# Tuning a nanobody against a blue copper domain

A methionine sits in a loop of this target, followed directly by a valine and an alanine. That greasy stretch lies at the heart of a site made mostly of loops, with leucines, a proline and a few charged residues around it. The target is a blue (type 1) copper domain-containing protein from Bacteroidota, and the sequence may cover just one of its domains.

Target sequence: MLNVWVWGLFLPLIFRGYNPGTESKAPKIYTVEIREMKFVPAEIRVNKGDTIVWVNRDMVAHNVTEEKSKAWASPLLPVGKSWKMVASKNSAYFCSLHPVMKGRIAVQ

The binder is a 116-residue nanobody, numbered sequentially along its chain rather than by an antibody scheme.

Starting sequence: EVQLVESGGGLVQAGGSLRLFCAASGFTVSNYQIAWLRQAPGKRREWVALIAPGNQTAYADSVKDRFTISRDNAKNTVSLQMNSLKPEDTAIYFCARQLSPRRFLWGQGTQVTVSS

Computed backbone of the complex, before any changes:
């Protein structure tokens, strides 16, 4: 049996069900760097409709290719080139030139 | 021991052409991405062109349609044909190969000077 506290027993008026309006109003832009043969960060959490920009910082060219069905892919990205995509669903991706390089998009 | 040696630089009038060569020893160029980069006085080194295994190529916007990268597997060389040269193409030109995630093999560079 929980004790009734003599200090304020009132929880904040806001409960855990509050949804921040910022997620629905303006899409955000997130950057993934490609450097040292890695995607940095390797996993990014975004909302549907947000933009992801990959920027290649390696002197070797890379690409970004959806892994399961190859549903999307960037062109070849030499150093300093970037490519962007609007996030729509959870995706695993990789560099098809360097298959050990893996990344993931988590759509919330 | 792996090496890259650039050659073919020189002085040329605007609108002219030069061909640069990148000779490799200690490895087979067709197995690696080979890039050309350049560094103009007072500027950061910038990427110019690359050739990947399977003959994919890419070019910086500033040189696209004027420069052509190619590979001669028999001579183990990569070359850069530079046409319609402009004064802003003046730089030291380097070829490069990645050795590890953080290390690159560079040549000594070859000077290209384009006079107006």

Every structure and outcome here is computed, and none has been measured. Each round changes the working design, meaning the best one so far, and is judged against it.

## Round 1: N31G

Would N31G be a step backward for this binder?

Result: No, the prediction is more like standing still. Binder position 31, in CDR1, makes no steady contact with the target as either asparagine or glycine. The working design keeps Asn31.

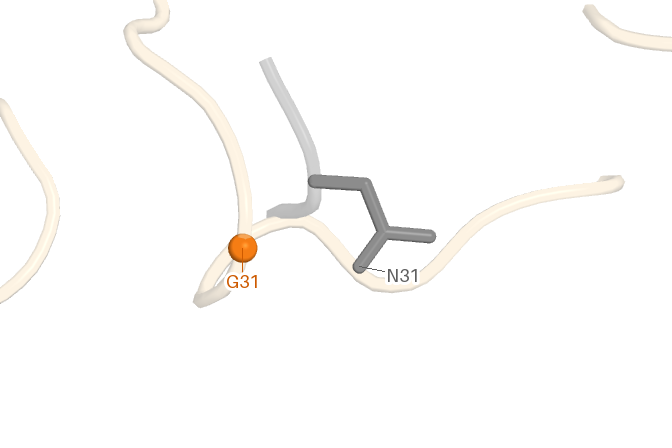
N31G, with no target residue near enough to draw; close-ups show the old side chain in gray, the new in orange and target residues in blue. Dashes in these pictures mark polar contacts in a single prediction; the text counts only contacts that most of the models share.

## Round 2: Q98F

Is binding to the target preserved in the Q98F variant?

Result: Preserved and improved, in the model. In CDR3, Gln98 rests against the target's Val60, while Phe98 covers both Val60 and Met59. An aromatic ring plausibly suits these nonpolar neighbours better than an amide does.

Elsewhere, the binder's Leu50, Ala52 and Pro101 pick up the target's Leu76, Leu97 and Asp58, respectively. The binder's Arg102 loses its contact and salt bridge with target Glu36, but Q98F is still a net gain and is carried forward.

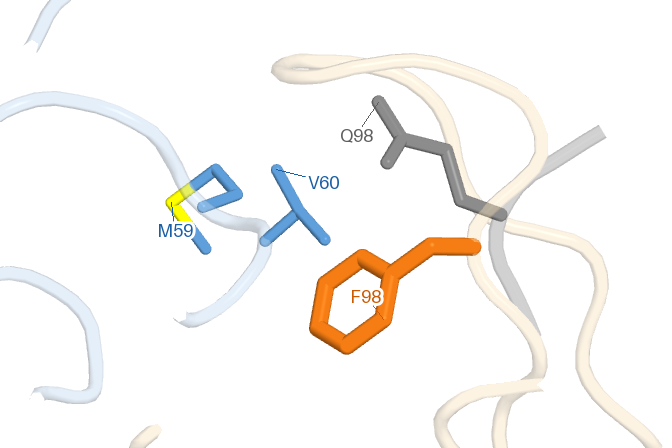
Q98F beside target Met59 and Val60, with the old binder laid onto the new pose.

## Round 3: F98R

Does F98R classify as affinity-enhancing, affinity-reducing or neutral?

Result: Affinity-reducing, by prediction. Phe98 lies against the target's Met59 and Val60, but with arginine the binder can no longer be placed reliably. A charge is probably costly to bury against that oily pair. Phe98 stays.

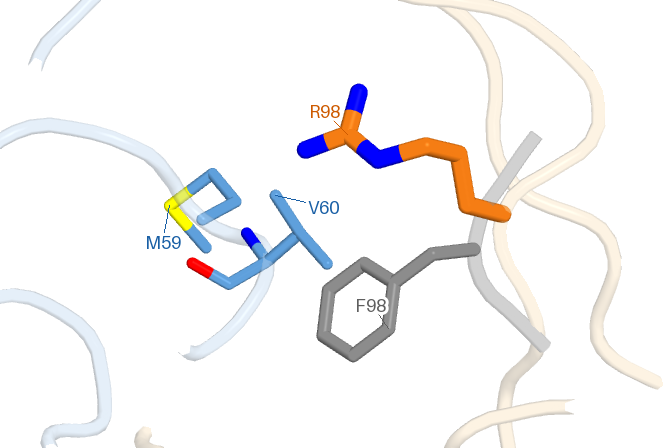
F98R near target Met59 and Val60, with the variant laid onto the earlier design's pose.

## Round 4: R103K

What effect does R103K have on affinity for the target?

Result: No discernible effect is predicted. This CDR3 swap keeps the positive charge, and neither side chain holds a lasting contact with the target. The working design is unchanged.

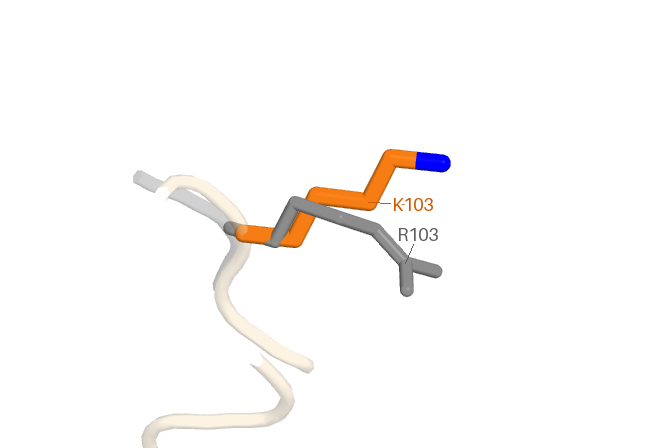
R103K, with no target residue close enough to draw.

## Round 5: Q33E

How does Q33E alter the way the binder recognises the target?

Result: Modelled recognition worsens. Gln33, in CDR1, touches the target's Val60 and Ala61 and hydrogen-bonds to the Ala61 backbone. With glutamate, the model settles on no dependable arrangement. Glutamate has nearly the same shape, but it adds a charge and cannot donate a hydrogen bond, and either could explain the loss. Gln33 stays.

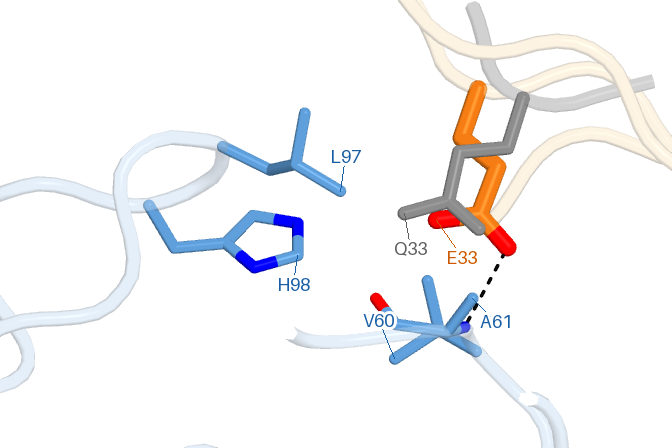
Q33E with target Val60, Ala61, Leu97 and His98.

## Round 6: Q56R

Is Q56R deleterious to binding?

Result: Yes, it is predicted to be deleterious. Gln56, in CDR2, leans on the target's Leu76. Arg56 instead meets Leu97 and hydrogen-bonds to Ser96, while the binder's Trp47 gains contact with target Val79.

New contacts do not guarantee a better design. Leaving Leu76, or bringing a charge among the leucines, may cost more than they return. The change is dropped.

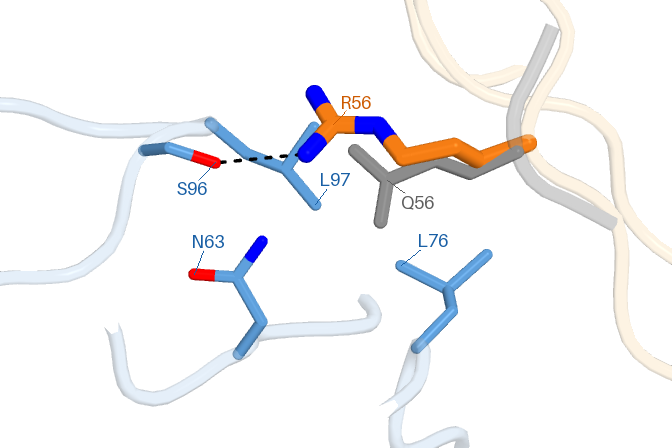
Q56R with target Asn63, Leu76, Ser96 and Leu97.

## Round 7: L50Y

Would L50Y set this binder back?

Result: No, it is a predicted step forward. Leu50, in CDR2, contacts the target's Ala61 and Leu76. Tyr50 keeps Ala61, trades Leu76 for Pro78 and adds a hydrogen bond to the backbone of Met59.

Tyrosine seems to fit because it does two jobs, with a ring for the nonpolar surface and a hydroxyl that can reach the main chain. L50Y joins Q98F in the working design.

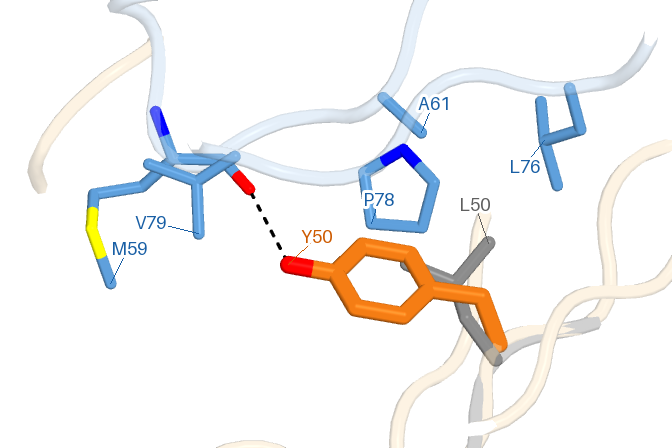
L50Y with target Met59, Ala61, Leu76, Pro78 and Val79.

## Round 8: Q56M + F98P

Does binding survive in the Q56M + F98P variant?

Result: It survives and improves greatly, according to the prediction. In the working design, Gln56 touches the target's Leu76 and hydrogen-bonds to Asn63. Met56 gives up that bond and lies against both Leu76 and Leu97, a natural setting for a flexible, nonpolar chain.

Pro98 keeps the contact Phe98 had with target Val60 but lets go of Met59, and its ring may stiffen CDR3. The binder's Trp47 also gains a hydrogen bond to the target's Val79 backbone, and its Pro101 reaches target Glu36. The changes arrive together, so neither can claim the credit alone. Both are carried forward.

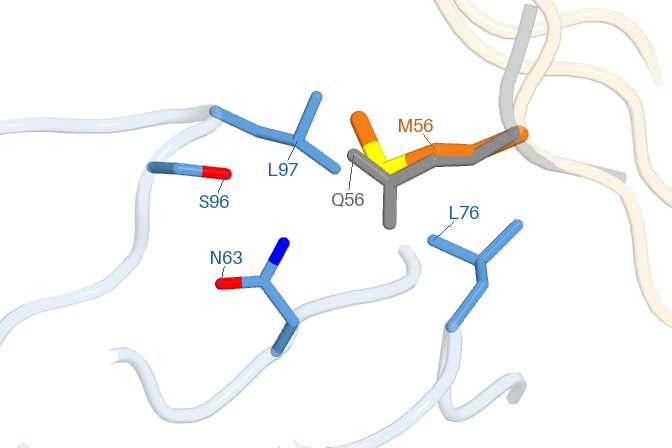
Q56M with target Asn63, Leu76, Ser96 and Leu97.

## Round 9: N31G

On this working design, is N31G affinity-enhancing, affinity-reducing or neutral?

Result: Neutral, as computed. Even with the interface remodelled, neither Asn31 nor Gly31 engages the target steadily. Asn31 remains.

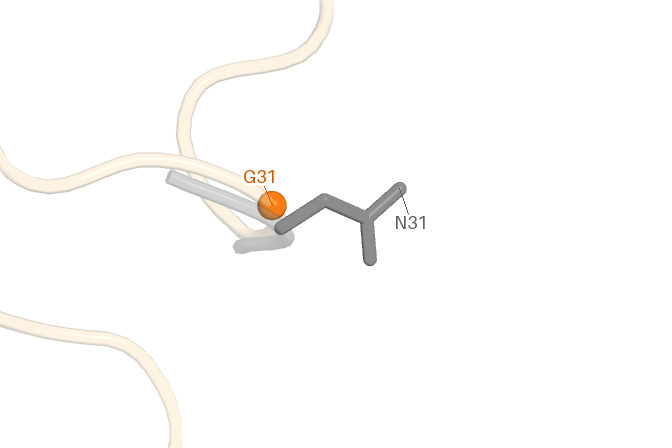
N31G, with no target residue within drawing range.

## Round 10: Q33L + Y50P

What does Q33L + Y50P do to affinity?

Result: Predicted affinity falls sharply. Gln33 and Tyr50 both touch the target's Ala61, and they hydrogen-bond to the backbone of Ala61 and Met59, respectively. The variant yields no trustworthy complex.

Neither new side chain can form such a bond, and proline may also distort the binder's strand. The damage cannot be divided between the two changes, and both are discarded.

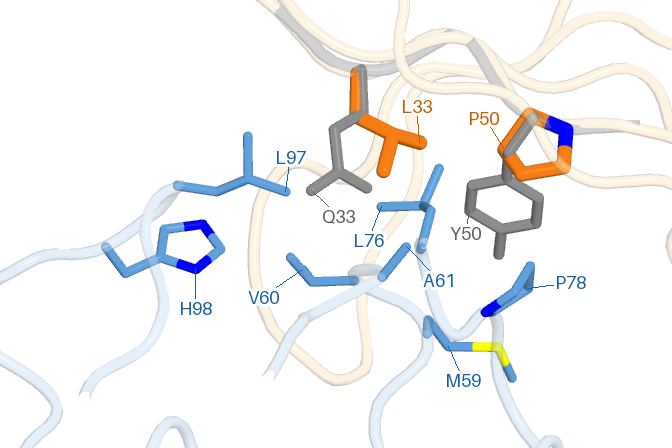
Q33L + Y50P with target Met59, Val60, Ala61, Leu76, Pro78, Leu97 and His98, the variant laid onto the earlier design's pose.

## Round 11: R103K

How does R103K now alter recognition of the target?

Result: Recognition is essentially unchanged in the model. Arginine and lysine each only graze the target's Met59, so there seems little to gain or lose. Arg103 is retained.

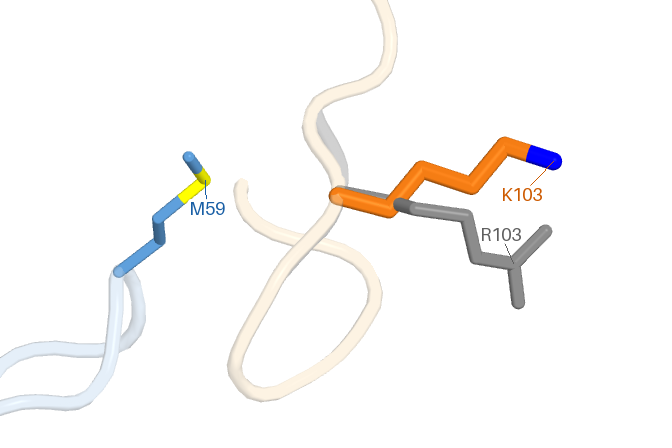
R103K beside target Met59.

## Round 12: P98Q

Is P98Q harmful to binding?

Result: Yes, the predicted harm is large. Pro98 sits against the target's Val60, and restoring the original glutamine leaves the binder's placement uncertain, even with Tyr50 and Met56 present. As with arginine earlier, a polar side chain appears to be a poor match here. Pro98 stays.

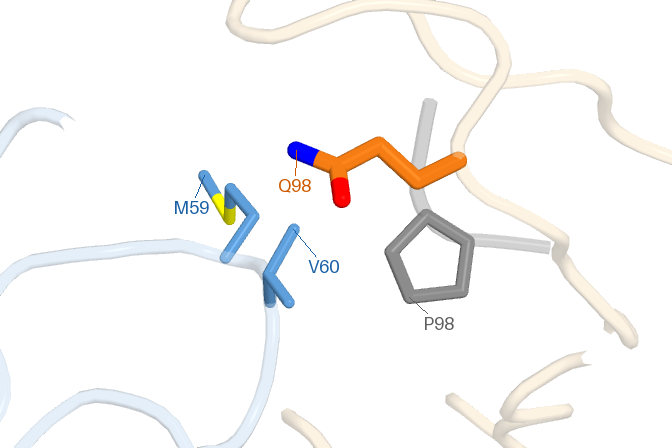
P98Q near target Met59 and Val60, with the variant laid onto the earlier design's pose.

## Round 13: P101K

Would P101K be a step backward?

Result: Yes, predicted binding worsens. Pro101, in CDR3, touches the target's Glu36 and Asp58 and makes a backbone-to-backbone hydrogen bond with Met59. Lys101 keeps all of this and adds a salt bridge to Glu36.

However, the binder's Arg102, which has regained its own bridge to Glu36 in the working design, now loses it. The lysine seems merely to take over that partner while giving up proline's rigidity. Pro101 is kept.

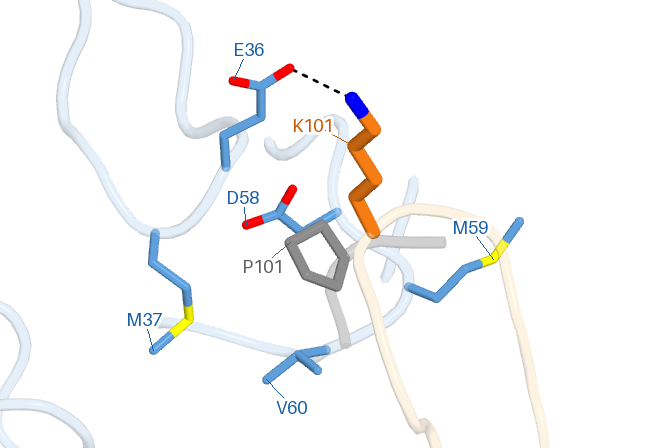
P101K with target Glu36, Met37, Asp58, Met59 and Val60.

## Round 14: A58W

Is binding preserved in the A58W variant?

Result: No, it is greatly reduced in the prediction. The binder's Ala58, in CDR2, fits against the target's Leu76 and Pro78. Trp58 keeps both and extends to Lys81.

The binder's framework residue Trp47, though, loses Pro78, Lys81 and its hydrogen bond to the Val79 backbone, resting instead on Met59 and Val79. Binder Phe104 also picks up target Val60. The bulky new ring probably crowds Trp47 out of its best position, and Ala58 stays.

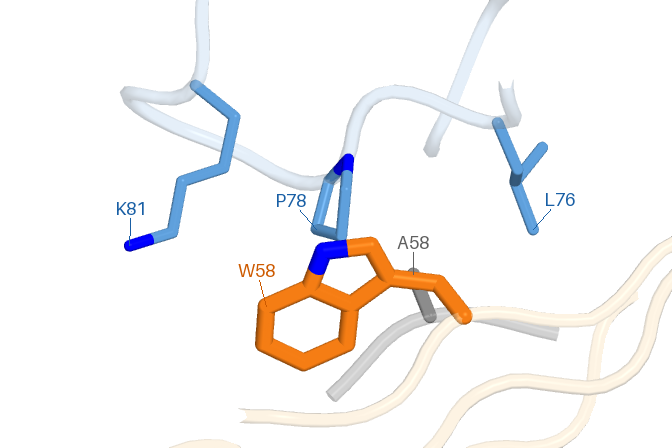
A58W with target Leu76, Pro78 and Lys81.

## Round 15: P98G

Should P98G be classed as affinity-enhancing, affinity-reducing or neutral?

Result: Strongly affinity-reducing, as modelled. Where Pro98 presses on the target's Val60, Gly98 hardly reaches it. The binder's Pro101 loses its backbone hydrogen bond to target Met59, and its Trp47 loses both Lys81 and the bond to Val79.

Glycine removes nonpolar surface and loosens the backbone, which may explain why the effects spread so far. Pro98 remains.

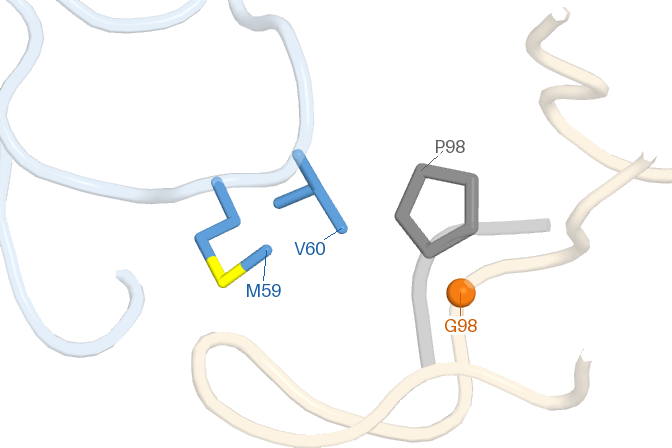
P98G beside target Met59 and Val60.

## Round 16: T57D + R103K

What is the effect of T57D + R103K on affinity?

Result: The model shows no discernible effect. Binder position 57, in CDR2, only brushes the target's Leu76 before and after, and position 103 does the same with Met59. Even an added negative charge seems tolerated at this fringe. Neither change is adopted.

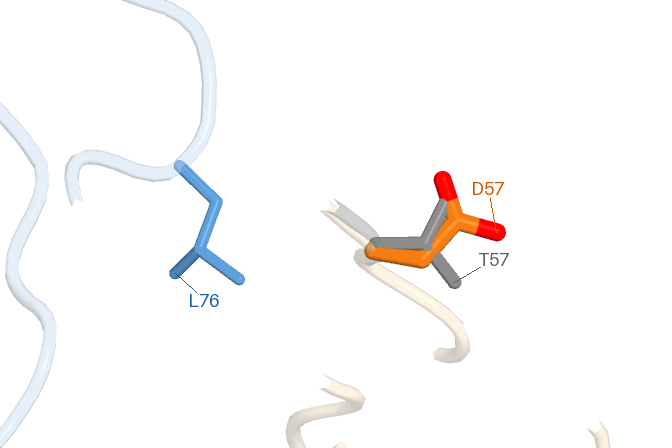
T57D beside target Leu76.

## What this target wants

The best design is the one from round 8, carrying L50Y + Q56M + Q98P. It is predicted to bind far better than the start, with a confidently modelled interface.

Final sequence: EVQLVESGGGLVQAGGSLRLFCAASGFTVSNYQIAWLRQAPGKRREWVAYIAPGNMTAYADSVKDRFTISRDNAKNTVSLQMNSLKPEDTAIYFCARPLSPRRFLWGQGTQVTVSS

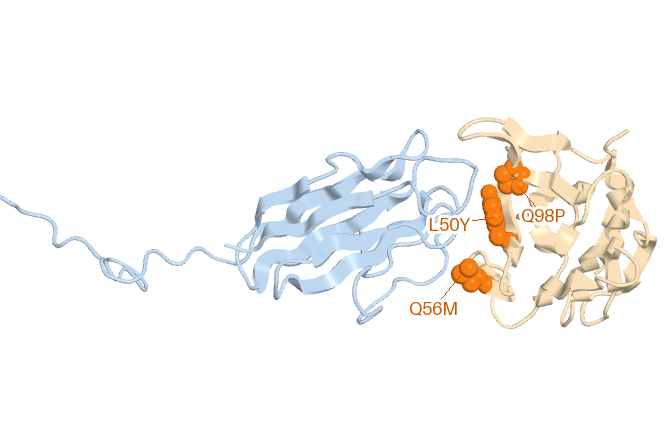
The final complex, with the target in pale blue, the binder in pale orange and the side chains that differ from the start as orange spheres.

The predictions favor nonpolar cover for the target's oily patches. Binder position 98 wants a nonpolar side chain against Val60, with proline in the best design, while Phe104 covers Met59. The binder's Ala52 and Met56 meet the target's Leu76 and Leu97, and a small residue at binder position 58 appears to leave Trp47 room against Pro78.

They also favor uncharged side chains that hydrogen-bond to the target's backbone: Gln33 to Ala61, Tyr50 to Met59 and Trp47 to Val79. Pro101 adds a main-chain bond to Met59. Charge pairs are modelled at the edges, with the binder's Arg102 on Glu36 and its Asp61 on Lys81.

On the binder, the predictions argue against glutamate at 33, arginine at 56, tryptophan at 58, lysine at 101, and arginine, glutamine or glycine at 98. They also disfavor replacing Gln33 and Tyr50 together with side chains that cannot hydrogen-bond. Positions 31, 57 and 103 appear indifferent to the changes tried.